# Mutating a nanobody against Thiomonas excisionase

Target, the excisionase (Xis) of Thiomonas: MTQTPTQTPPAQTLLTVKTVQQWTQLSRTTIYRLTVSGHLHPVRIGRALRFRRDEIAALMQNGVTTIADNLAP

Starting nanobody, numbered sequentially rather than by an antibody scheme: QVQLQESGGGLVQPGGSLRLSCTASESGYRILLDGWYRQISGKERELVARIESANGSIDYSDSVKGRFTITRDNTKNTVYLQMNSLKRGDTAVYYCNAFLDSPDDLIEIWGQGTQVTVSS

Folding the sequences together gives this model.
């Protein structure tokens, strides 16, 4: 795995799912669907999933509702 | 302290059936999604089947459609995988996986894996 962050190291803000919901207005269900489909790449802190701020910001710029709707089977 | 406890693996002949069970320990967390993955020797872990608790939506891999059935019993926090018409290519370690809802976090947990061997 050779991915590099897309920005100079920001304050390494990792968001809880609660904060992601507040920012995106998505349900917990949709957030985990984005994770299992590979649209989000959370960091695991123990068993907890945390979300990079820059990845969530990119998701919001790309039309969160449209991407989430396209995950339905 | 939530854990997944798997059972039901074993040795079976081609054409046979097995039923896997995976029970989440009592934890106070709600299960949002759970299901089964498998790792065939020499390959990456792959989805077999998963079920969302809120709407009952089910996703099967193409290789098991029509042969495997996932069900869930919410009163027991248990997900089942009924595996029919087993083939030698189904031989793998099967892992239970769950996503749990906590107040601030999503939590992902895995079982230890159970071996399924299809051999004559």
């Amino acid at each position: 795995m050779t991915q590099t962050p897309t920005q100079t190291p920001p304050a390494q803000t990792l968001l809880t799912v609660k904060t992601v919901q507040q920012w995106t207005q998505l349900s917990r269900t949709t957030i985990y669907r984005l994770t299992v489909s590979g649209h989000l790449h959370p960091v695991r802190i123990g068993r907890a999933l945390r979300f990079r701020r820059d990845e969530i910001a990119a998701l919001m710029q790309n039309g969160v509702t449209t991407i989430a709707d396209n995950l339905a089977p | 302290q939530v854990q997944l406890q798997e059972s039901g693996g074993g040795l079976v002949q081609p054409g046979g059936s097995l039923r896997l069970s995976c029970t989440a320990s009592e934890s106070g967390y709600r299960i949002l999604l759970d299901g089964w993955y498998r790792q065939i020797s020499g390959k990456e872990r792959e989805l077999v089947a998963r079920i969302e608790s809120a709407n009952g939506s089910i996703d099967y891999s193409d290789s098991v459609k029509g042969r495997f059935t996932i069900t869930r019993d919410n009163t027991k926090n248990t997900v089942y995988l009924q595996m029919n018409s087993l083939k030698r290519g189904d031989t793998a370690v099967y892992y239970c996986n769950a996503f749990l809802d906590s107040p601030d976090d999503l939590i992902e947990i895995w079982g230890q894996g159970t071996q399924v061997t299809v051999s004559s």

All structures and changes in binding described here were computed, not measured.

1. D34T + I107L was predicted to bind more tightly than the starting nanobody and became the baseline. In CDR3, I107 had rested against target R47, and leucine reached A48 as well, perhaps because its different branching fitted better. Position 34 in CDR1 made no stable contact as either residue, although its contribution was not tested separately.

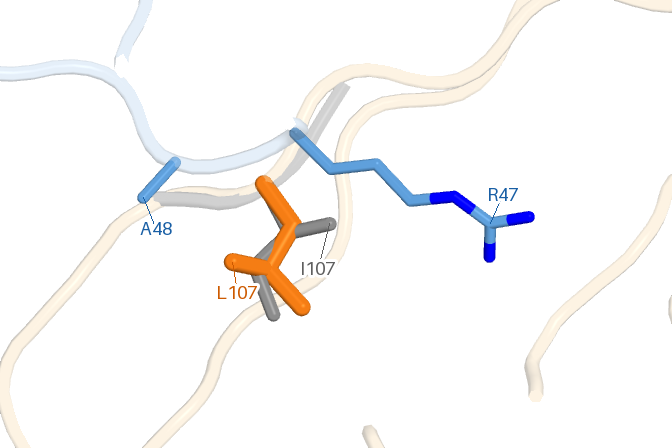
I107L beside target R47 and A48, with the old side chain gray, the new one orange and target residues blue. In every panel, a dashed line is a polar contact in that particular model; only those that persist from model to model count as bonds in the text.

2. L33G + F99Y + D105E ranked far better and replaced the baseline. In CDR3, tyrosine kept the packing of F99 against target T35, V36 and L49, adding contact with Y32 and a hydrogen bond to R44. Glycine in CDR1 gave up leucine's packing on target Y32 and V36, possibly making room for its neighbors. E105 retained the salt bridge to target R50 but left A48. Elsewhere, binder R50 gained a hydrogen bond to target Y32, while binder L32 and D104 lost backbone hydrogen bonds. No single mutation could be credited.

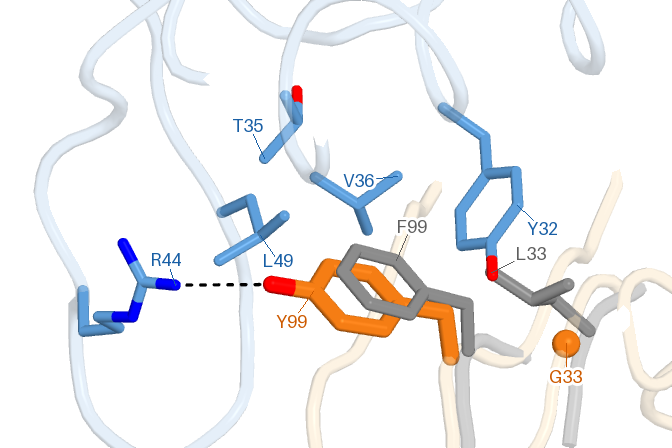
F99Y and L33G with target Y32, T35, V36, R44 and L49.

3. G33L + I58T + E105D ranked worse and was dropped. L33 again packed against target Y32 and V36, D105 returned to target A48, and D104 recovered its backbone bonds; position 58 in CDR2 made no stable contact. However, binder Y99 and R50 both lost their interactions with target Y32. Since Y99 was still present, the decline suggested that G33, E105 or both had been useful.

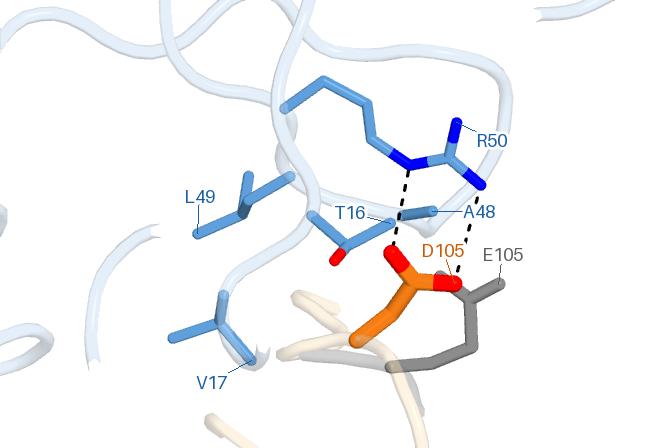
E105D with target T16, V17, A48, L49 and R50.

4. With I58T + L100V + D101T, the nanobody was predicted to bind more tightly, and all three mutations entered the baseline. T101 in CDR3 still lay against target R28 but exchanged a salt bridge for a hydrogen bond, so a charge appeared unnecessary there. Positions 58 and 100 had no lasting contact before or after. Binder L32 gained packing on target R28, and L106 on target F51, while binder R50 moved its hydrogen bond from target Y32 to the V36 backbone. The benefit may have come from this wider adjustment.

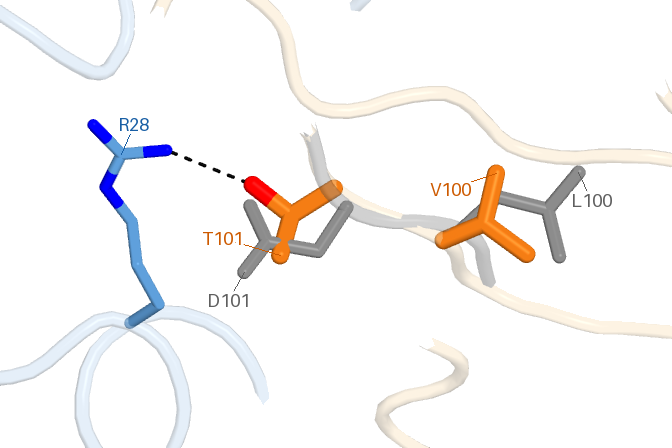
D101T and L100V with target R28.

5. R30K + N55S ranked about the same, leaving the baseline in place. R30 in CDR1 had only grazed target R28 and T29, and lysine made no stable contact. In CDR2, serine packed against target P73, where asparagine had brushed P73 and R33. Both positions seemed peripheral enough to accept mild changes.

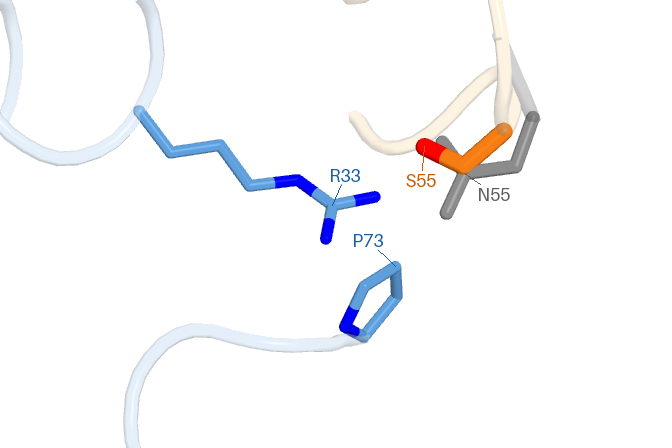
N55S with target R33 and P73.

6. Y99K + P103I was predicted to bind far more weakly and was rejected. The variant could not be placed reliably on the target, so its contacts were unknown. Lysine plausibly suited the Y99 site poorly, removing a well-packed ring and bringing positive charge near target R44. Replacing the rigid P103, whose backbone bonded to target R28, may also have loosened CDR3.

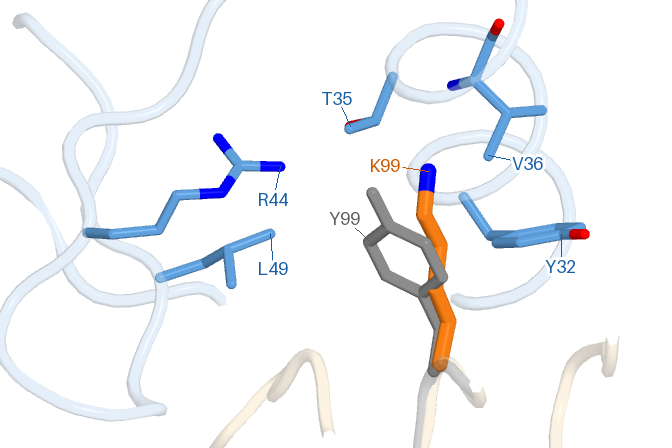
Y99K laid onto the baseline pose, with target Y32, T35, V36, R44 and L49.

7. L32T + T101W + E108D ranked far worse and was discarded, having yielded no dependable model of the complex. In the baseline, L32 packed against target R28 and Y32, T101 bonded to R28, and E108 formed a salt bridge with R44. Reduced hydrophobic surface, crowding by tryptophan and the shorter reach of aspartate were all possible causes.

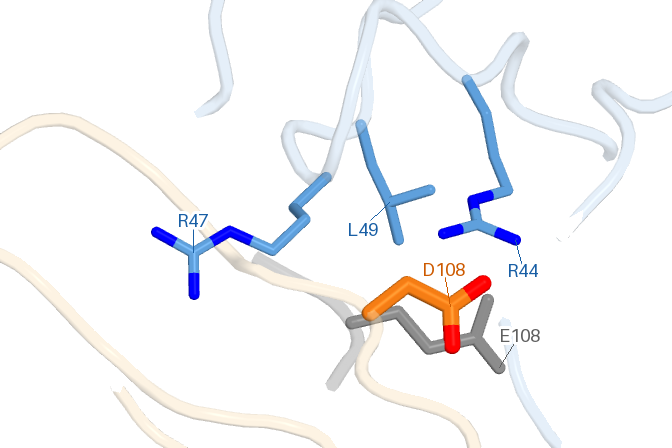
E108D with target R44, R47 and L49.

8. G33I + Y99R + D104M also ranked far worse, and the baseline stood. The binding geometry was uncertain, but the mutations removed the D104 salt bridge to target K18 and replaced the Y99 ring with a cation. Both changes were probably unfavorable on so basic a surface, and isoleucine may have crowded target Y32.

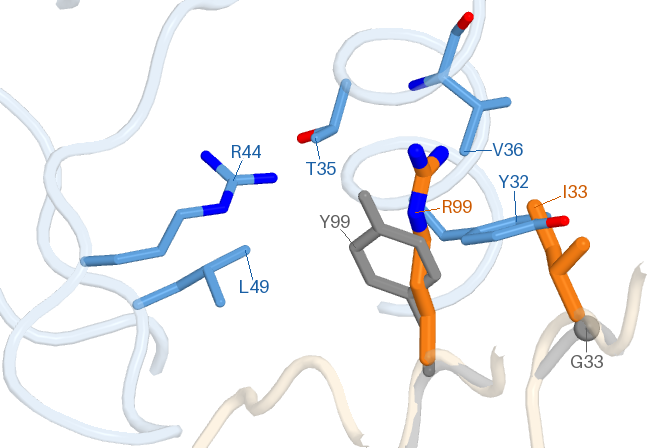
Y99R and G33I laid onto the baseline pose, with target Y32, T35, V36, R44 and L49.

9. The G33E + N55Y + S102R variant was predicted to bind far more weakly and was set aside. No trustworthy arrangement emerged. Each mutation enlarged a side chain: G33 had lain near target Y32, N55 near R33 and P73, and S102 had made a backbone hydrogen bond to R28. Crowding, or repulsion between the new arginine and target R28, could have been responsible.

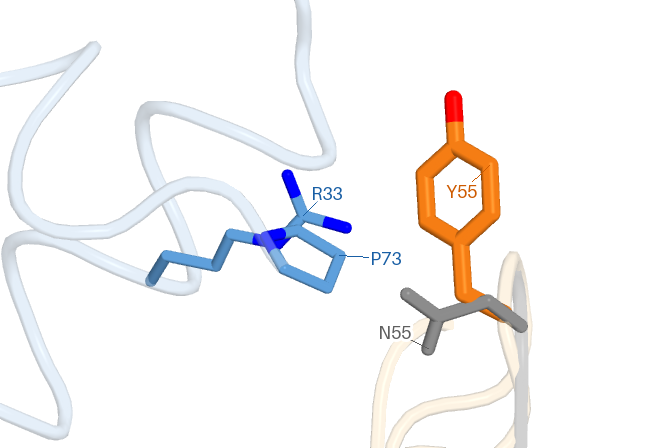
N55Y laid onto the baseline pose, with target R33 and P73.

10. R50K + E52R + I109V ranked far worse and was not kept. Without a reliable complex, the likeliest explanation was the charge reversal in CDR2, where E52 had formed a salt bridge with target R33. The milder mutations could also have disturbed the contacts of binder R50 with target V36 and of I109 with target R47.

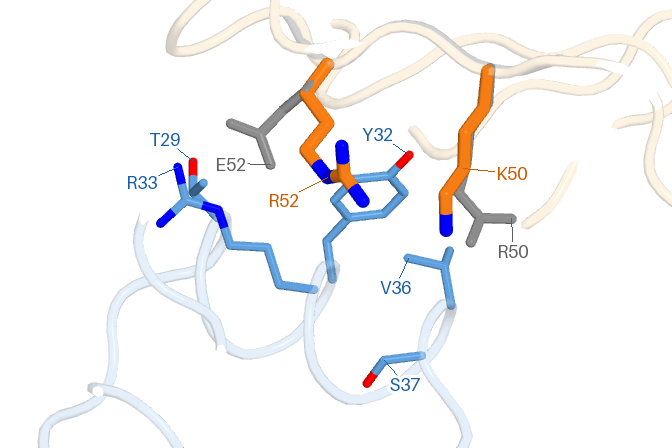
E52R and R50K laid onto the baseline pose, with target Y32, R33 and V36.

11. Carrying L32Y + E52M, the nanobody was predicted to bind far more weakly, so neither mutation was retained. The new tyrosine kept leucine's contacts and added target T29. Methionine packed against target Y32 and R33 but could not preserve the salt bridge. Binder Y99, T101 and L106 also lost packing on target T35, R28 and F51, respectively. The added contacts apparently did not offset these losses.

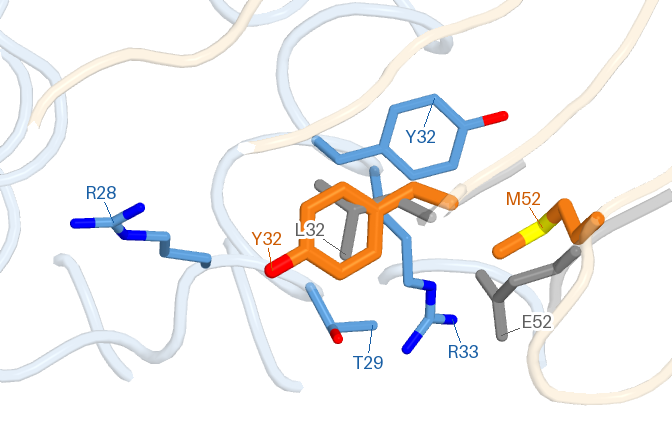
L32Y and E52M with target R28, T29, Y32 and R33.

12. L32T + G33D + E52L ranked far worse and was dropped. Its position on the target remained unresolved. Leucine could not replace the E52 salt bridge to target R33, while the CDR1 mutations put polar groups beside target Y32, where burying them may have been costly.

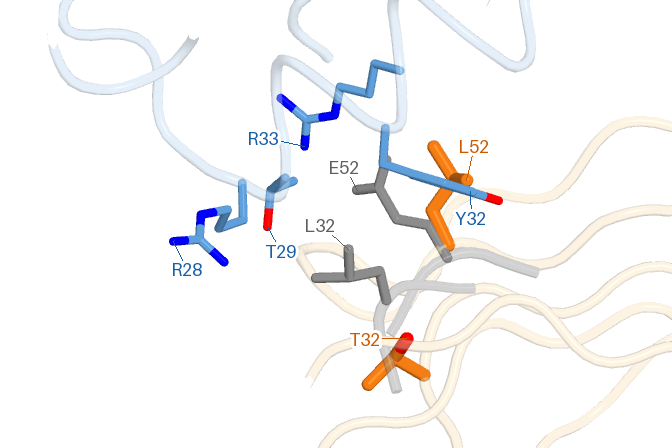
L32T and E52L laid onto the baseline pose, with target R28, T29, Y32 and R33.

13. R50S + Y99V + I109F was predicted to bind far more weakly, and the baseline was unchanged. No convincing complex was obtained. Serine was probably too short to reach target V36 as arginine had, and valine too small to cover the Y99 site. The effect of a ring at position 109, beside target R47, could not be separated from these.

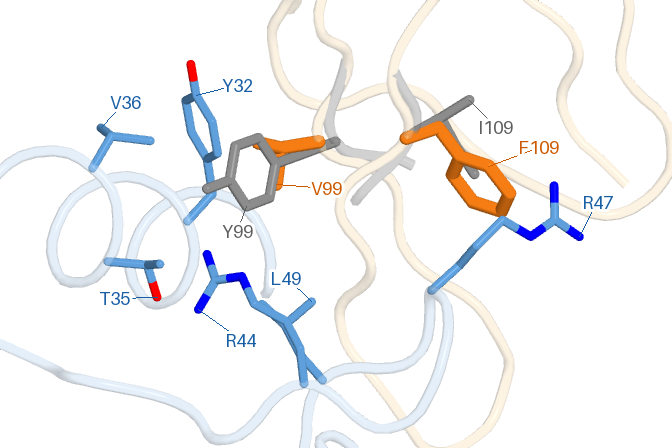
Y99V and I109F laid onto the baseline pose, with target Y32, T35, V36, R44, R47 and L49.

14. Y99E + E105D ranked far worse and was rejected. E99 still touched target Y32 and L49 but lost T35, V36 and the hydrogen bond to R44. D105 no longer formed a salt bridge with target R50, although aspartate had done so in earlier designs. Extra negative charge thus seemed a poor substitute for the ring, even against a basic target.

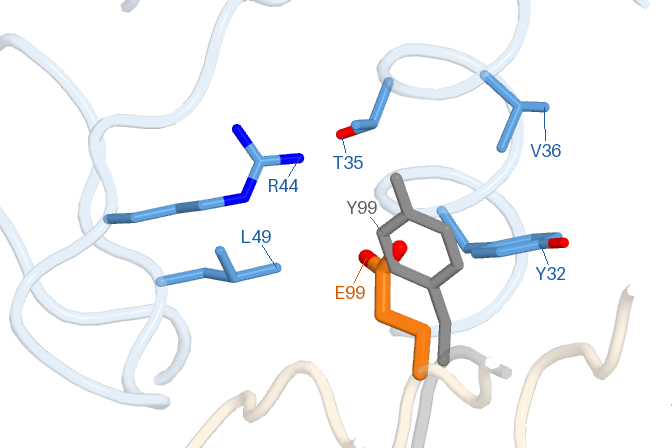
Y99E with target Y32, T35, V36, R44 and L49.

15. E52D + L106Q left predicted binding essentially unchanged and was not adopted. Aspartate lost packing on target R33 but kept the salt bridge. In CDR3, glutamine lost target F51 but retained packing on V17 and L49 and the backbone bond to L49. The acidic group at 52 and the main chain at 106 may therefore have mattered more than the exact residues.

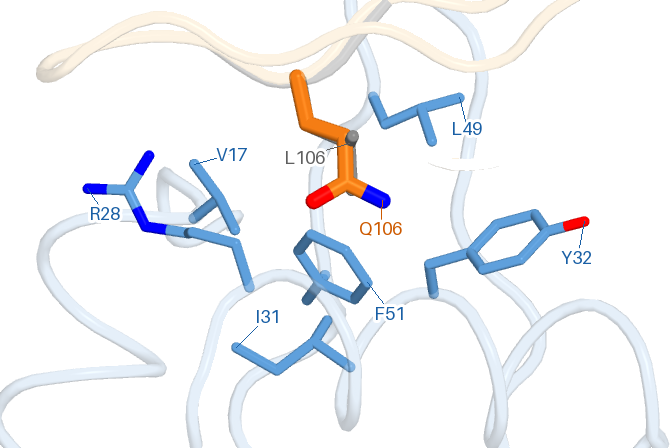
L106Q with target V17, L49 and F51.

16. L32F + S102L + P103F was predicted to bind more weakly and was discarded. F32 added contact with target T29, and F103 preserved the backbone bond to target R28, but L102 lost the bond that serine had made there. Binder T101 and L106 also lost packing on target R28 and F51. As in variant 11, an aromatic residue at 32 accompanied poorer CDR3 packing, although neither variant isolated it.

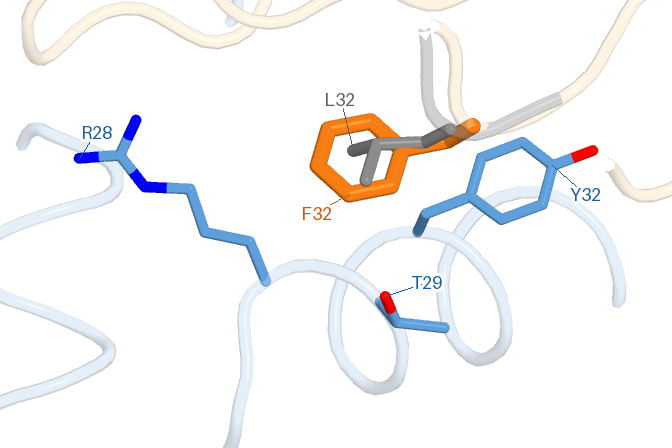
L32F with target R28, T29 and Y32.

17. R50H + L107A ranked worse and was not carried forward. Histidine still packed against target V36, but bonded to and packed on Y32 instead of bonding to the V36 backbone. Alanine kept target R47 and lost A48. Despite some gains elsewhere, binder Y99 lost its bond to target R44, and L32 and L106 lost packing on target R28 and F51, suggesting a poorer overall fit.

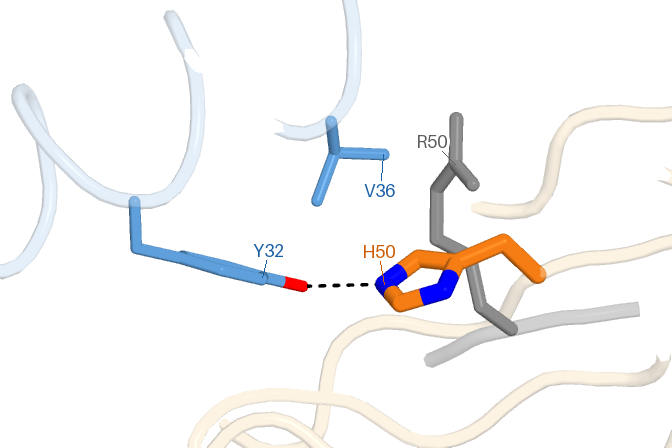
Binder R50H with target Y32 and V36.

The best design was variant 4, which ranked far better than the start and had a confidently predicted interface. It carried L33G + D34T + I58T + F99Y + L100V + D101T + D105E + I107L.

Final sequence: QVQLQESGGGLVQPGGSLRLSCTASESGYRILGTGWYRQISGKERELVARIESANGSTDYSDSVKGRFTITRDNTKNTVYLQMNSLKRGDTAVYYCNAYVTSPDELLEIWGQGTQVTVSS

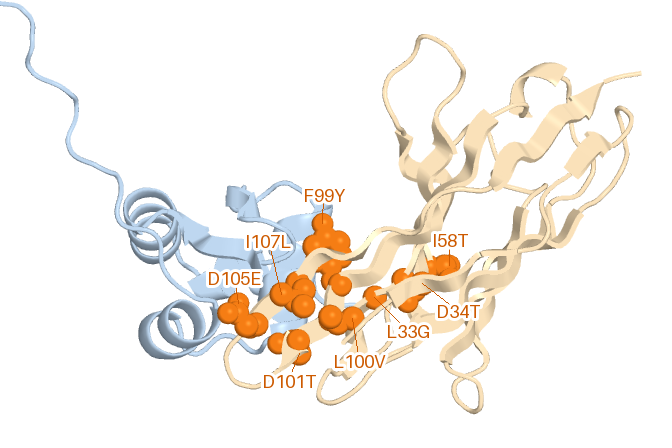
The final complex, with the target pale blue, the binder pale orange and side chains that differ from the start as orange spheres.

Overall, the predictions favored an interface carried by CDR3. They favored tyrosine at 99, covering target Y32, T35, V36 and L49 and bonding to R44, and small residues at 101 to 103, bonding to target R28. Binder 106 and 108 paired with the target backbone at L49 and R47, while aliphatic side chains at 107 and 109 lay against R47. Acidic residues at 52, 104, 105 and 108 matched target R33, K18, R50 and R44, respectively, and binder L32, G33 and R50 completed the preferred fit.

Mild changes at 30 and 55 were tolerated, as was E52D + L106Q. Although mutations were always tested in combination, the predictions argued against removing the ring at 99, losing the acid at 52, enlarging 32 or 33, or bringing new positive charge to this arginine-rich surface.